Student: The target is the ribonuclease VapC from the Terrabacteria group.

Target sequence: MTSAREVLVIDASAVVAALVDTSSRGSWAEHLLLHPLAAPHLLDVEVTSSLRRAVATGALPPAAAADALDRFDELSIDRFPFRPFSTRIWSLRSAVSSYDAWYVAVAEALGAPLATLDRRLAGSPGPRCEFLVP

Starting nanobody: EVQLVESGGGLVQPGGSLRLSCTTSTSLDNIAVAGWYRQAPGKQRELVASIIKGRMIAYADSMKGRFTISRDNARNTVFLEMNNLTTEDTAVYYCNALVELGYGEYQDYWGQGTQVTVSS

Predicted structure:
Amino acid sequence: MTSAREVLVIDASAVVAALVDTSSRGSWAEHLLLHPLAAPHLLDVEVTSSLRRAVATGALPPAAAADALDRFDELSIDRFPFRPFSTRIWSLRSAVSSYDAWYVAVAEALGAPLATLDRRLAGSPGPRCEFLVP
Amino acid sequence: EVQLVESGGGLVQPGGSLRLSCTTSTSLDNIAVAGWYRQAPGKQRELVASIIKGRMIAYADSMKGRFTISRDNARNTVFLEMNNLTTEDTAVYYCNALVELGYGEYQDYWGQGTQVTVSS
């Protein structure tokens, strides 16, 4: 009981910022990575897709994206499947997208904050989790 | 302009303790995230301790059990208590704060650093 670290559910916006963003948003997100992390399995697809887009548009060199993927693979993130949360995700359908609802449902089940750069999600009615935004 | 001033560094024997202080020129209520980084000679700066929203505390794995981050709002001060130090802890320690500017914007501030030297 010597560590007081709190588990965070983390979404792709925060992960990508921690890995590649050199602005203050990236600095904020780096602090999240010291915590125990959890996410839906969706996280892997979303991070990969974000980095693919950044390369395709020229925003990020291919070598930097490859390095970011290697660093992402080194993060210890507990992943959660969809099926246990399907009822809660559906119940949130009028307030948030099903993509976001999966993160929300995991956060609610763990009693953990959902860390995100998306302030609109953080302000949505329906979610019962705390949000952690910059 | 926010200023961060570190103090409390120095020379200590292995197994010893130090308490670093970071005094800010702004209220801690304006700080979204505060942390301590360190940089050993020839190495990259690394984040070692963090406190988010004044309550969510975490440490790099190599520090677990030995370091404690805390804050005193009345003195606008963030602390890093370091115990059971080893020669591997020798570095310049920097205080970092992300200060809220409003409307989802914030600015990153750094202190000048304080030297910690652990030698036998």

Tutor: Every structure and outcome here comes from computer prediction, with no laboratory measurement behind it.

Student: Numbering each chain sequentially, what does the nanobody swap A34V in CDR1 do?

Tutor: It is predicted to be harmful. Alanine and valine both only graze target H31, but that histidine's hydrogen bond shifts from binder N96 to binder Y37, so the effect may be indirect. The starting design remains the current lead.

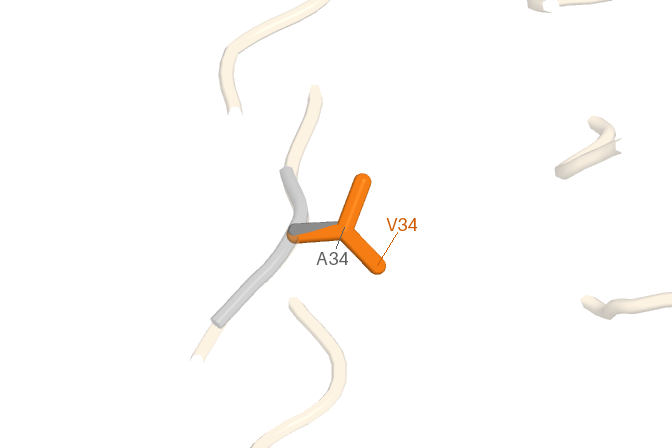
A34V has no target residue near enough to draw; close-ups show old side chains in gray, new ones in orange and target residues in blue. Here and below, any dashes link polar atoms that lie close in one sampled model; the text counts only contacts that most of the models share.

Student: What about A34V + K53A + M56F, adding CDR2 swaps?

Tutor: The modelled interface improves, and this mutant becomes the current lead. Binder M56 lies against target E6, L8, H35 and L132, whereas F56 settles on P113 and L132, nonpolar partners that suit a ring. Binder I52 also gains target L32, although binder R55 loses its salt bridge to target E6. Positions 34 and 53 hardly touch the target. Since A34V alone hurts, the CDR2 swaps probably supply the gain, but neither is tested separately.

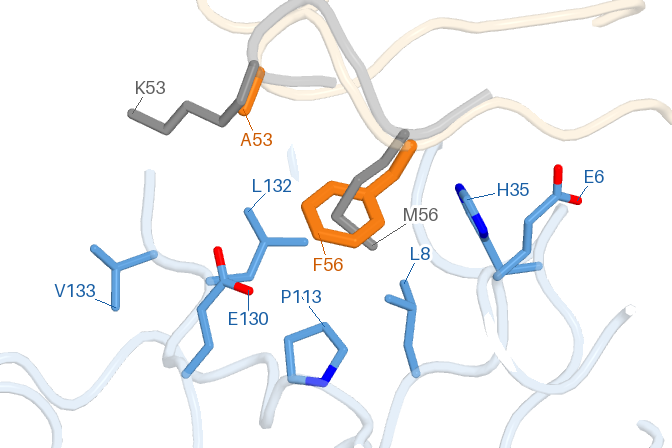
M56F and K53A, with target E6, L8, H35, P113, E130, L132 and V133.

Student: How does L98F in CDR3 fare?

Tutor: It gives a poorer predicted binder. Leucine rests on target S24 and W28. Phenylalanine adds S27, but binder D108 loses its hydrogen bond to that serine, suggesting that the ring crowds a useful polar contact.

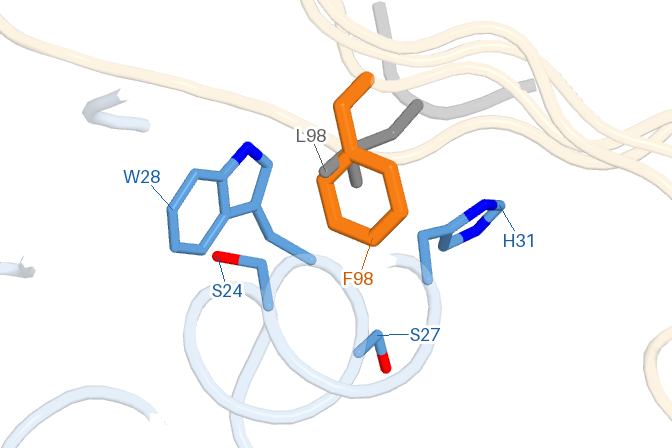
L98F, with target S24, S27, W28 and H31.

Student: And A32Y in CDR1?

Tutor: The modelled interface deteriorates sharply. Alanine has no steady partner, while tyrosine reaches target W28, V133 and P134 and hydrogen-bonds to the V133 backbone. Binder Y37 also switches its hydrogen bond from target H31 to E30. These contacts look attractive and do not explain the drop.

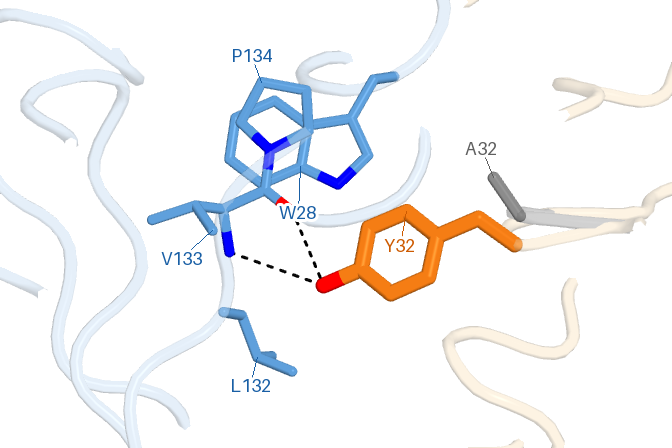
A32Y, with target W28, L132, V133 and P134.

Student: What happens with A58M in CDR2?

Tutor: It is predicted to be very harmful. Alanine sits against target L34 and H35, and with methionine the nanobody has no reliable placement. There is probably too little room at this helix end for a long side chain.

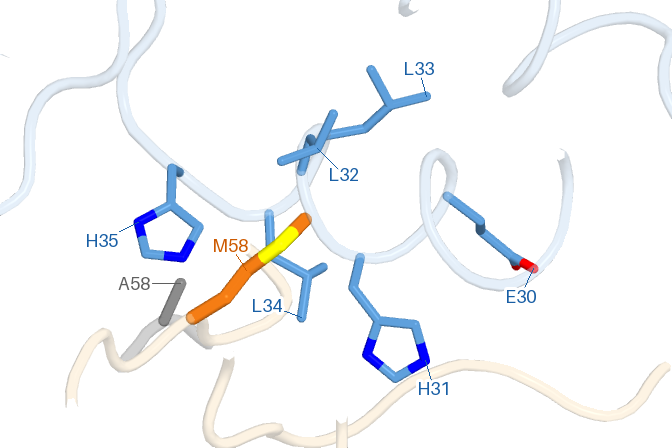
A58M overlaid on the earlier design's pose, with target E30 through H35.

Student: And A53F, in the same loop?

Tutor: This is a much poorer predicted binder. Alanine only brushes target L132, and the mutant yields no trustworthy complex. Both lysine and alanine allow docking here, so a broad, rigid ring may be the difficulty.

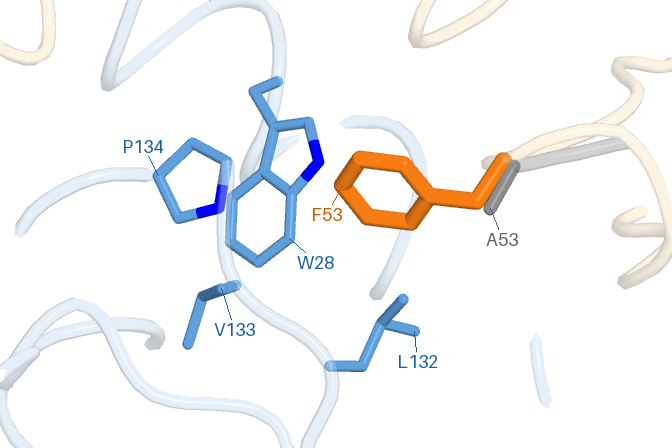
A53F overlaid on the earlier design's pose, with target W28, L132, V133 and P134.

Student: What does V33A in CDR1 do?

Tutor: It is predicted to be helpful and joins the current lead. Valine touches target W28 and H31, while alanine keeps only H31. Meanwhile, binder L98 gains target S27, and binder Y37 trades its hydrogen bond to target H31 for one to E30. The smaller side chain may let its neighbours settle more comfortably against the helix.

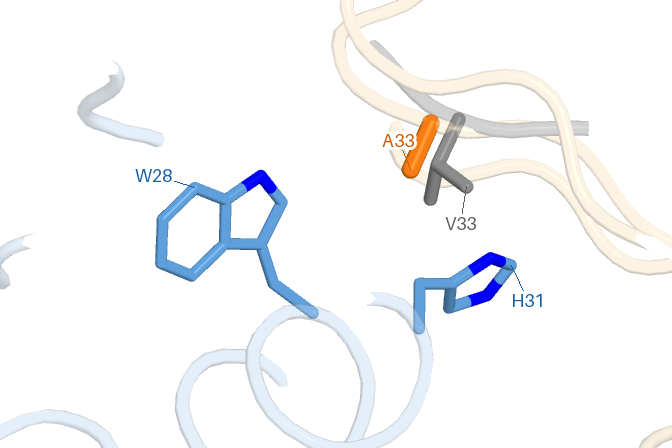
V33A, with target W28 and H31.

Student: How about Y59R in CDR2?

Tutor: The modelled interface gets far worse. Tyrosine lightly touches target T2, A4 and L34; arginine skims A4, R5, E6 and H35 without forming a salt bridge. Binder L98 also loses target S27. Positive charge near target R5 could be unwelcome, though such faint contacts settle little.

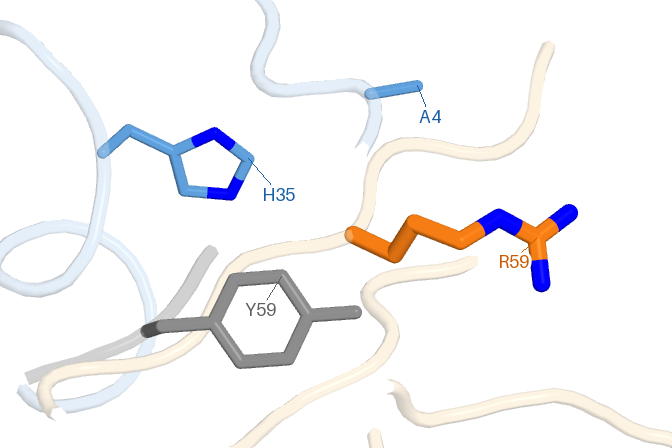
Y59R, with the old binder overlaid on the new pose and target A4 and H35 drawn.

Student: What comes of S50N + F56I + L98P, across CDR2 and CDR3?

Tutor: Together they are predicted to be severely harmful, leaving no dependable binding arrangement. In the current lead, S50 hydrogen-bonds to target H31, F56 covers target E6, L8, P113 and L132, and L98 rests on target S24, S27 and W28. Asparagine is longer than serine, isoleucine lacks the ring, and proline constrains the backbone. Any of them could be responsible.

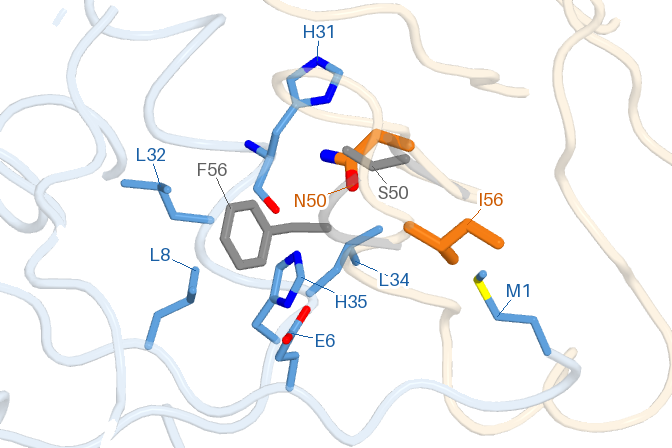
F56I and S50N overlaid on the earlier design's pose, with target M1, E6, L8, H31, L32, L34 and H35.

Student: And Y59P?

Tutor: It makes a far poorer predicted binder. Proline packs against target R5 in place of tyrosine's glancing contacts, and binder L98 loses target S24. Both arginine and proline here disturb distant L98, so tyrosine may help hold the nanobody's shape or orientation.

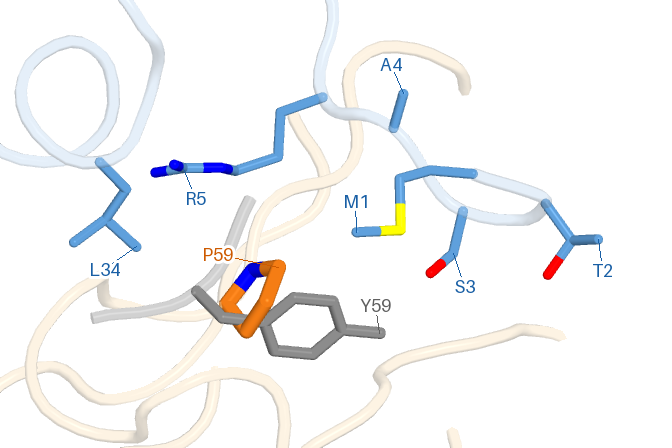
Y59P, with target M1 through R5 and L34.

Student: What about Y106R in CDR3?

Tutor: The modelled interface deteriorates badly, with no credible pose left. Tyrosine lies against target S24, R25 and P134. Its backbone hydrogen-bonds to S24, and its side chain to the R25 backbone. Arginine removes the ring and would bring positive charge near R25, either of which could matter.

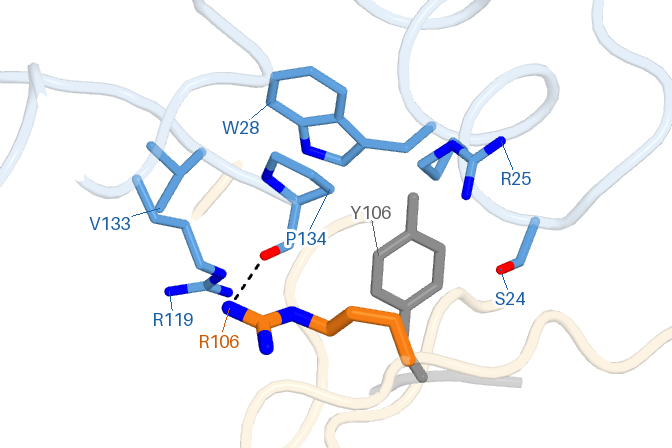
Y106R, with target S24, R25, W28, R119, V133 and P134.

Student: How does A32Y + I57W + Y106T fare, with a swap in each CDR?

Tutor: The combination is predicted to be strongly harmful. Binder Y32 presses on target W28, which alanine only grazes. Binder W57 reaches target M1, T2 and S3, replacing isoleucine's light touch on A4 and H35. Binder T106 keeps the backbone bond to target S24 and contact with P134, but loses R25. A32Y already hurts alone in an earlier design, so the other swaps cannot be judged from this.

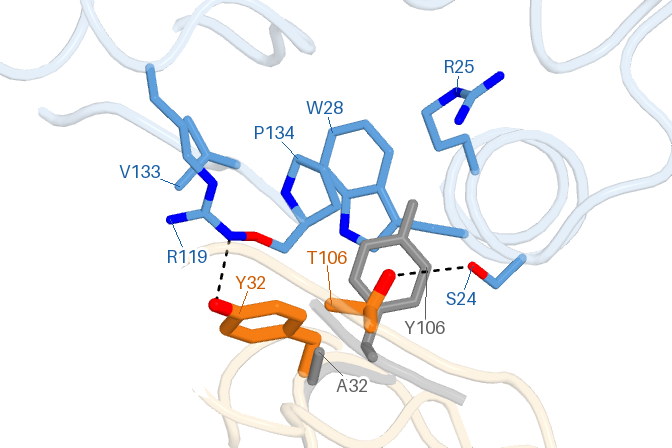
Y106T and A32Y, with target S24, R25, W28, R119, V133 and P134.

Student: And G35Y in CDR1?

Tutor: The result is a much poorer predicted binder, with no convincing docked position. Glycine just brushes target H31. Having no side chain, it probably leaves space for the helix that tyrosine would fill.

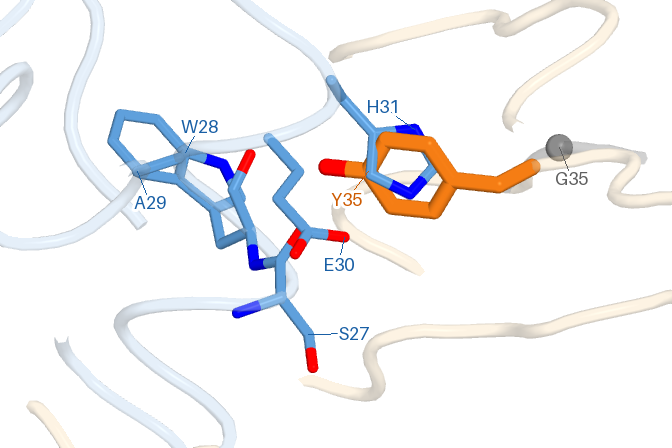
G35Y overlaid on the earlier design's pose, with target S27 through H31.

Student: What does A32L do?

Tutor: The modelled interface improves greatly, making this the current lead. Where alanine merely grazes target W28, leucine packs against target P134. Binder D108 also gains backbone and side-chain hydrogen bonds to target S24, and closer contact with S27. Leucine seems long enough to reach the nonpolar proline without the bulk that may make tyrosine costly.

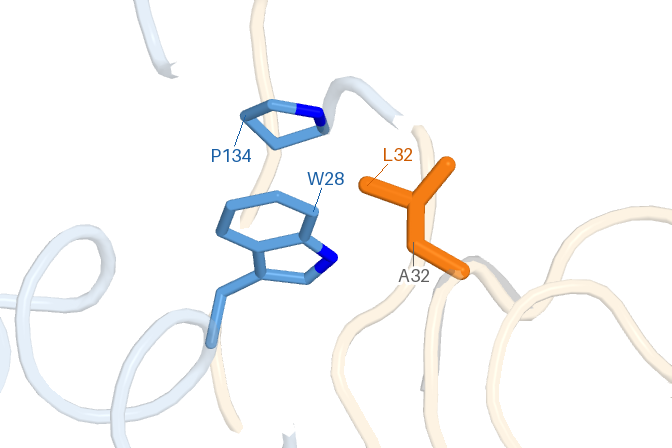
A32L, with target W28 and P134.

Student: What about I52T + F56L + L98V, in CDR2 and CDR3?

Tutor: This mutant is predicted to be harmful. Binder position 52 loses target H31 and L32, keeping L132. Position 56 loses target L8 and P113, and position 98 loses target S24. Binder D108 also gives up its hydrogen bonds to that serine, and binder K64 approaches the like-charged target R5. The smaller side chains appear to cover too little surface, though their individual effects are unknown.

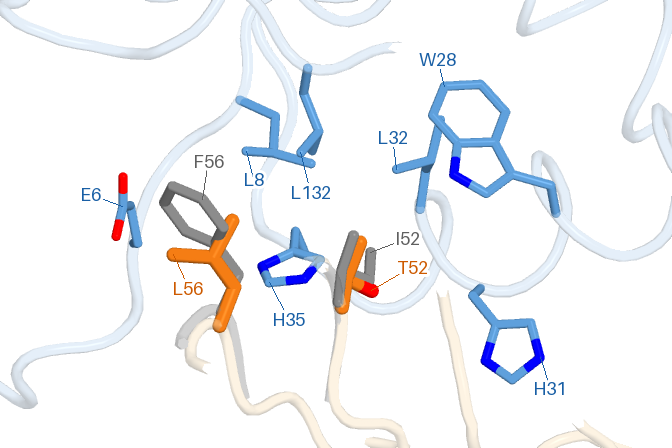
F56L and I52T, with target E6, L8, W28, H31, L32, H35 and L132.

Student: And Q107E in CDR3?

Tutor: It is predicted to be harmless, with no real gain, so the current lead stays. Glutamine and glutamate both just skim target S24, and the new charge finds no evident partner.

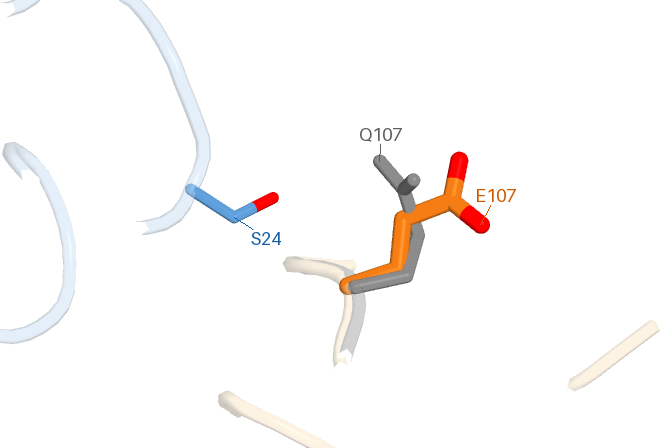
Q107E, with target S24.

Student: How about Y103P, also in CDR3?

Tutor: The modelled interface is essentially unchanged, and the swap is not kept. Neither residue makes lasting contact with the target, and this part of the loop apparently accepts proline.

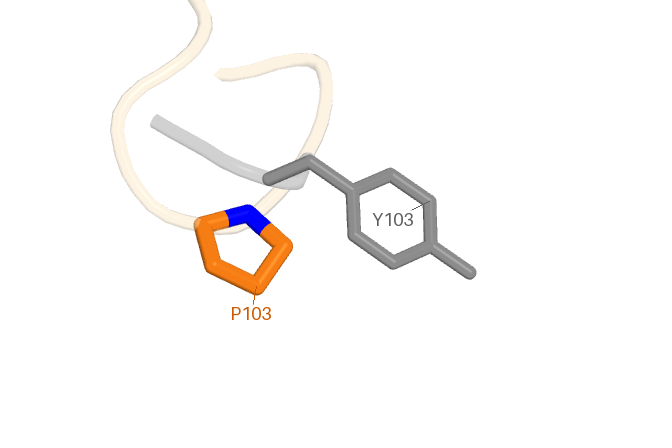
Y103P, with no target residue near enough to draw.

Student: What does L98F do in the current lead?

Tutor: It gives a far poorer predicted binder. Phenylalanine keeps leucine's contacts with target S24, S27 and W28 and adds H31. However, binder D108 no longer packs against target S27, and binder F56 loses target L8 while gaining E130. As before, the ring seems to unsettle D108 beside that serine.

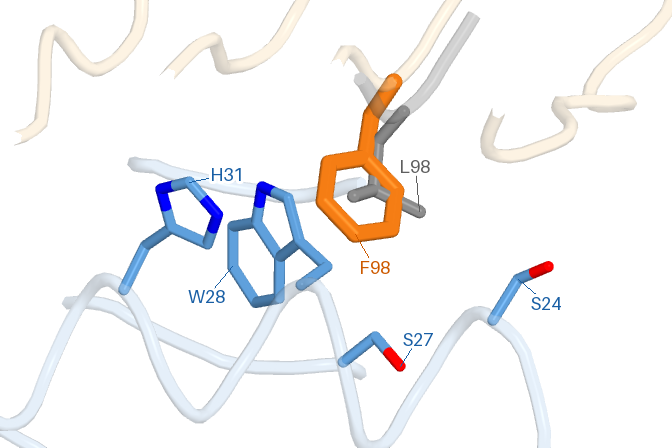
L98F, with target S24, S27, W28 and H31.

Student: Which design is best overall?

Tutor: The one carrying A32L + V33A + A34V + K53A + M56F. It is a far better predicted binder than the starting nanobody, and its interface is modelled with confidence.

Final nanobody: EVQLVESGGGLVQPGGSLRLSCTTSTSLDNILAVGWYRQAPGKQRELVASIIAGRFIAYADSMKGRFTISRDNARNTVFLEMNNLTTEDTAVYYCNALVELGYGEYQDYWGQGTQVTVSS

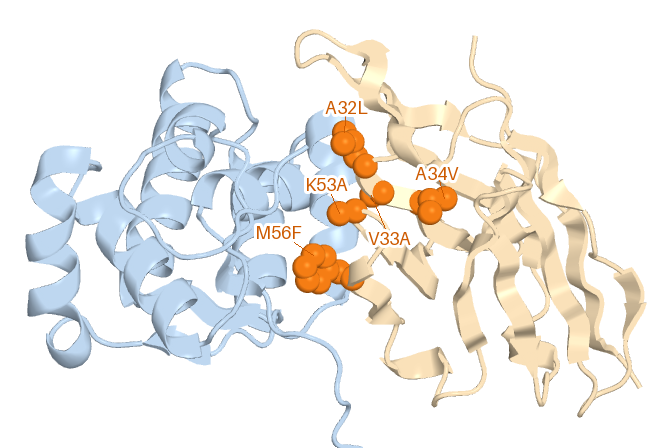
The whole final complex, with the target in pale blue, the binder in pale orange and side chains that differ from the start as orange spheres.

Student: What does this target want from a binder?

Tutor: The predictions favor a close fit along the target helix containing W28 and H31, with nonpolar contacts beside it. Small binder residues suit the helix face: A33, G35 and S50 near target H31, and A58 against target L34 and H35. Leucine is preferred at binder position 32, reaching target P134, and at 98, resting on target S24, S27 and W28. Binder I52 and F56 cover the patch around target L132, while binder Y106 spans target R25 and P134, though the evidence for 50, 52 and 56 comes only from combined swaps.

Polar contacts complete the modelled interface. Binder D108 hydrogen-bonds to target S24 and S27, binder Y37 to target E30, and binder S50 and N96 to target H31. Binder R55 and D61 form salt bridges with target E130 and R5, respectively.

The predictions argue against aromatic rings at binder positions 32, 35, 53 and 98, methionine at 58, replacing Y59 or Y106, and shrinking 52, 56 and 98 together. Positions 103 and 107 tolerate the swaps tried. Elsewhere, an added contact is favored only when the side chain also fits among its neighbours.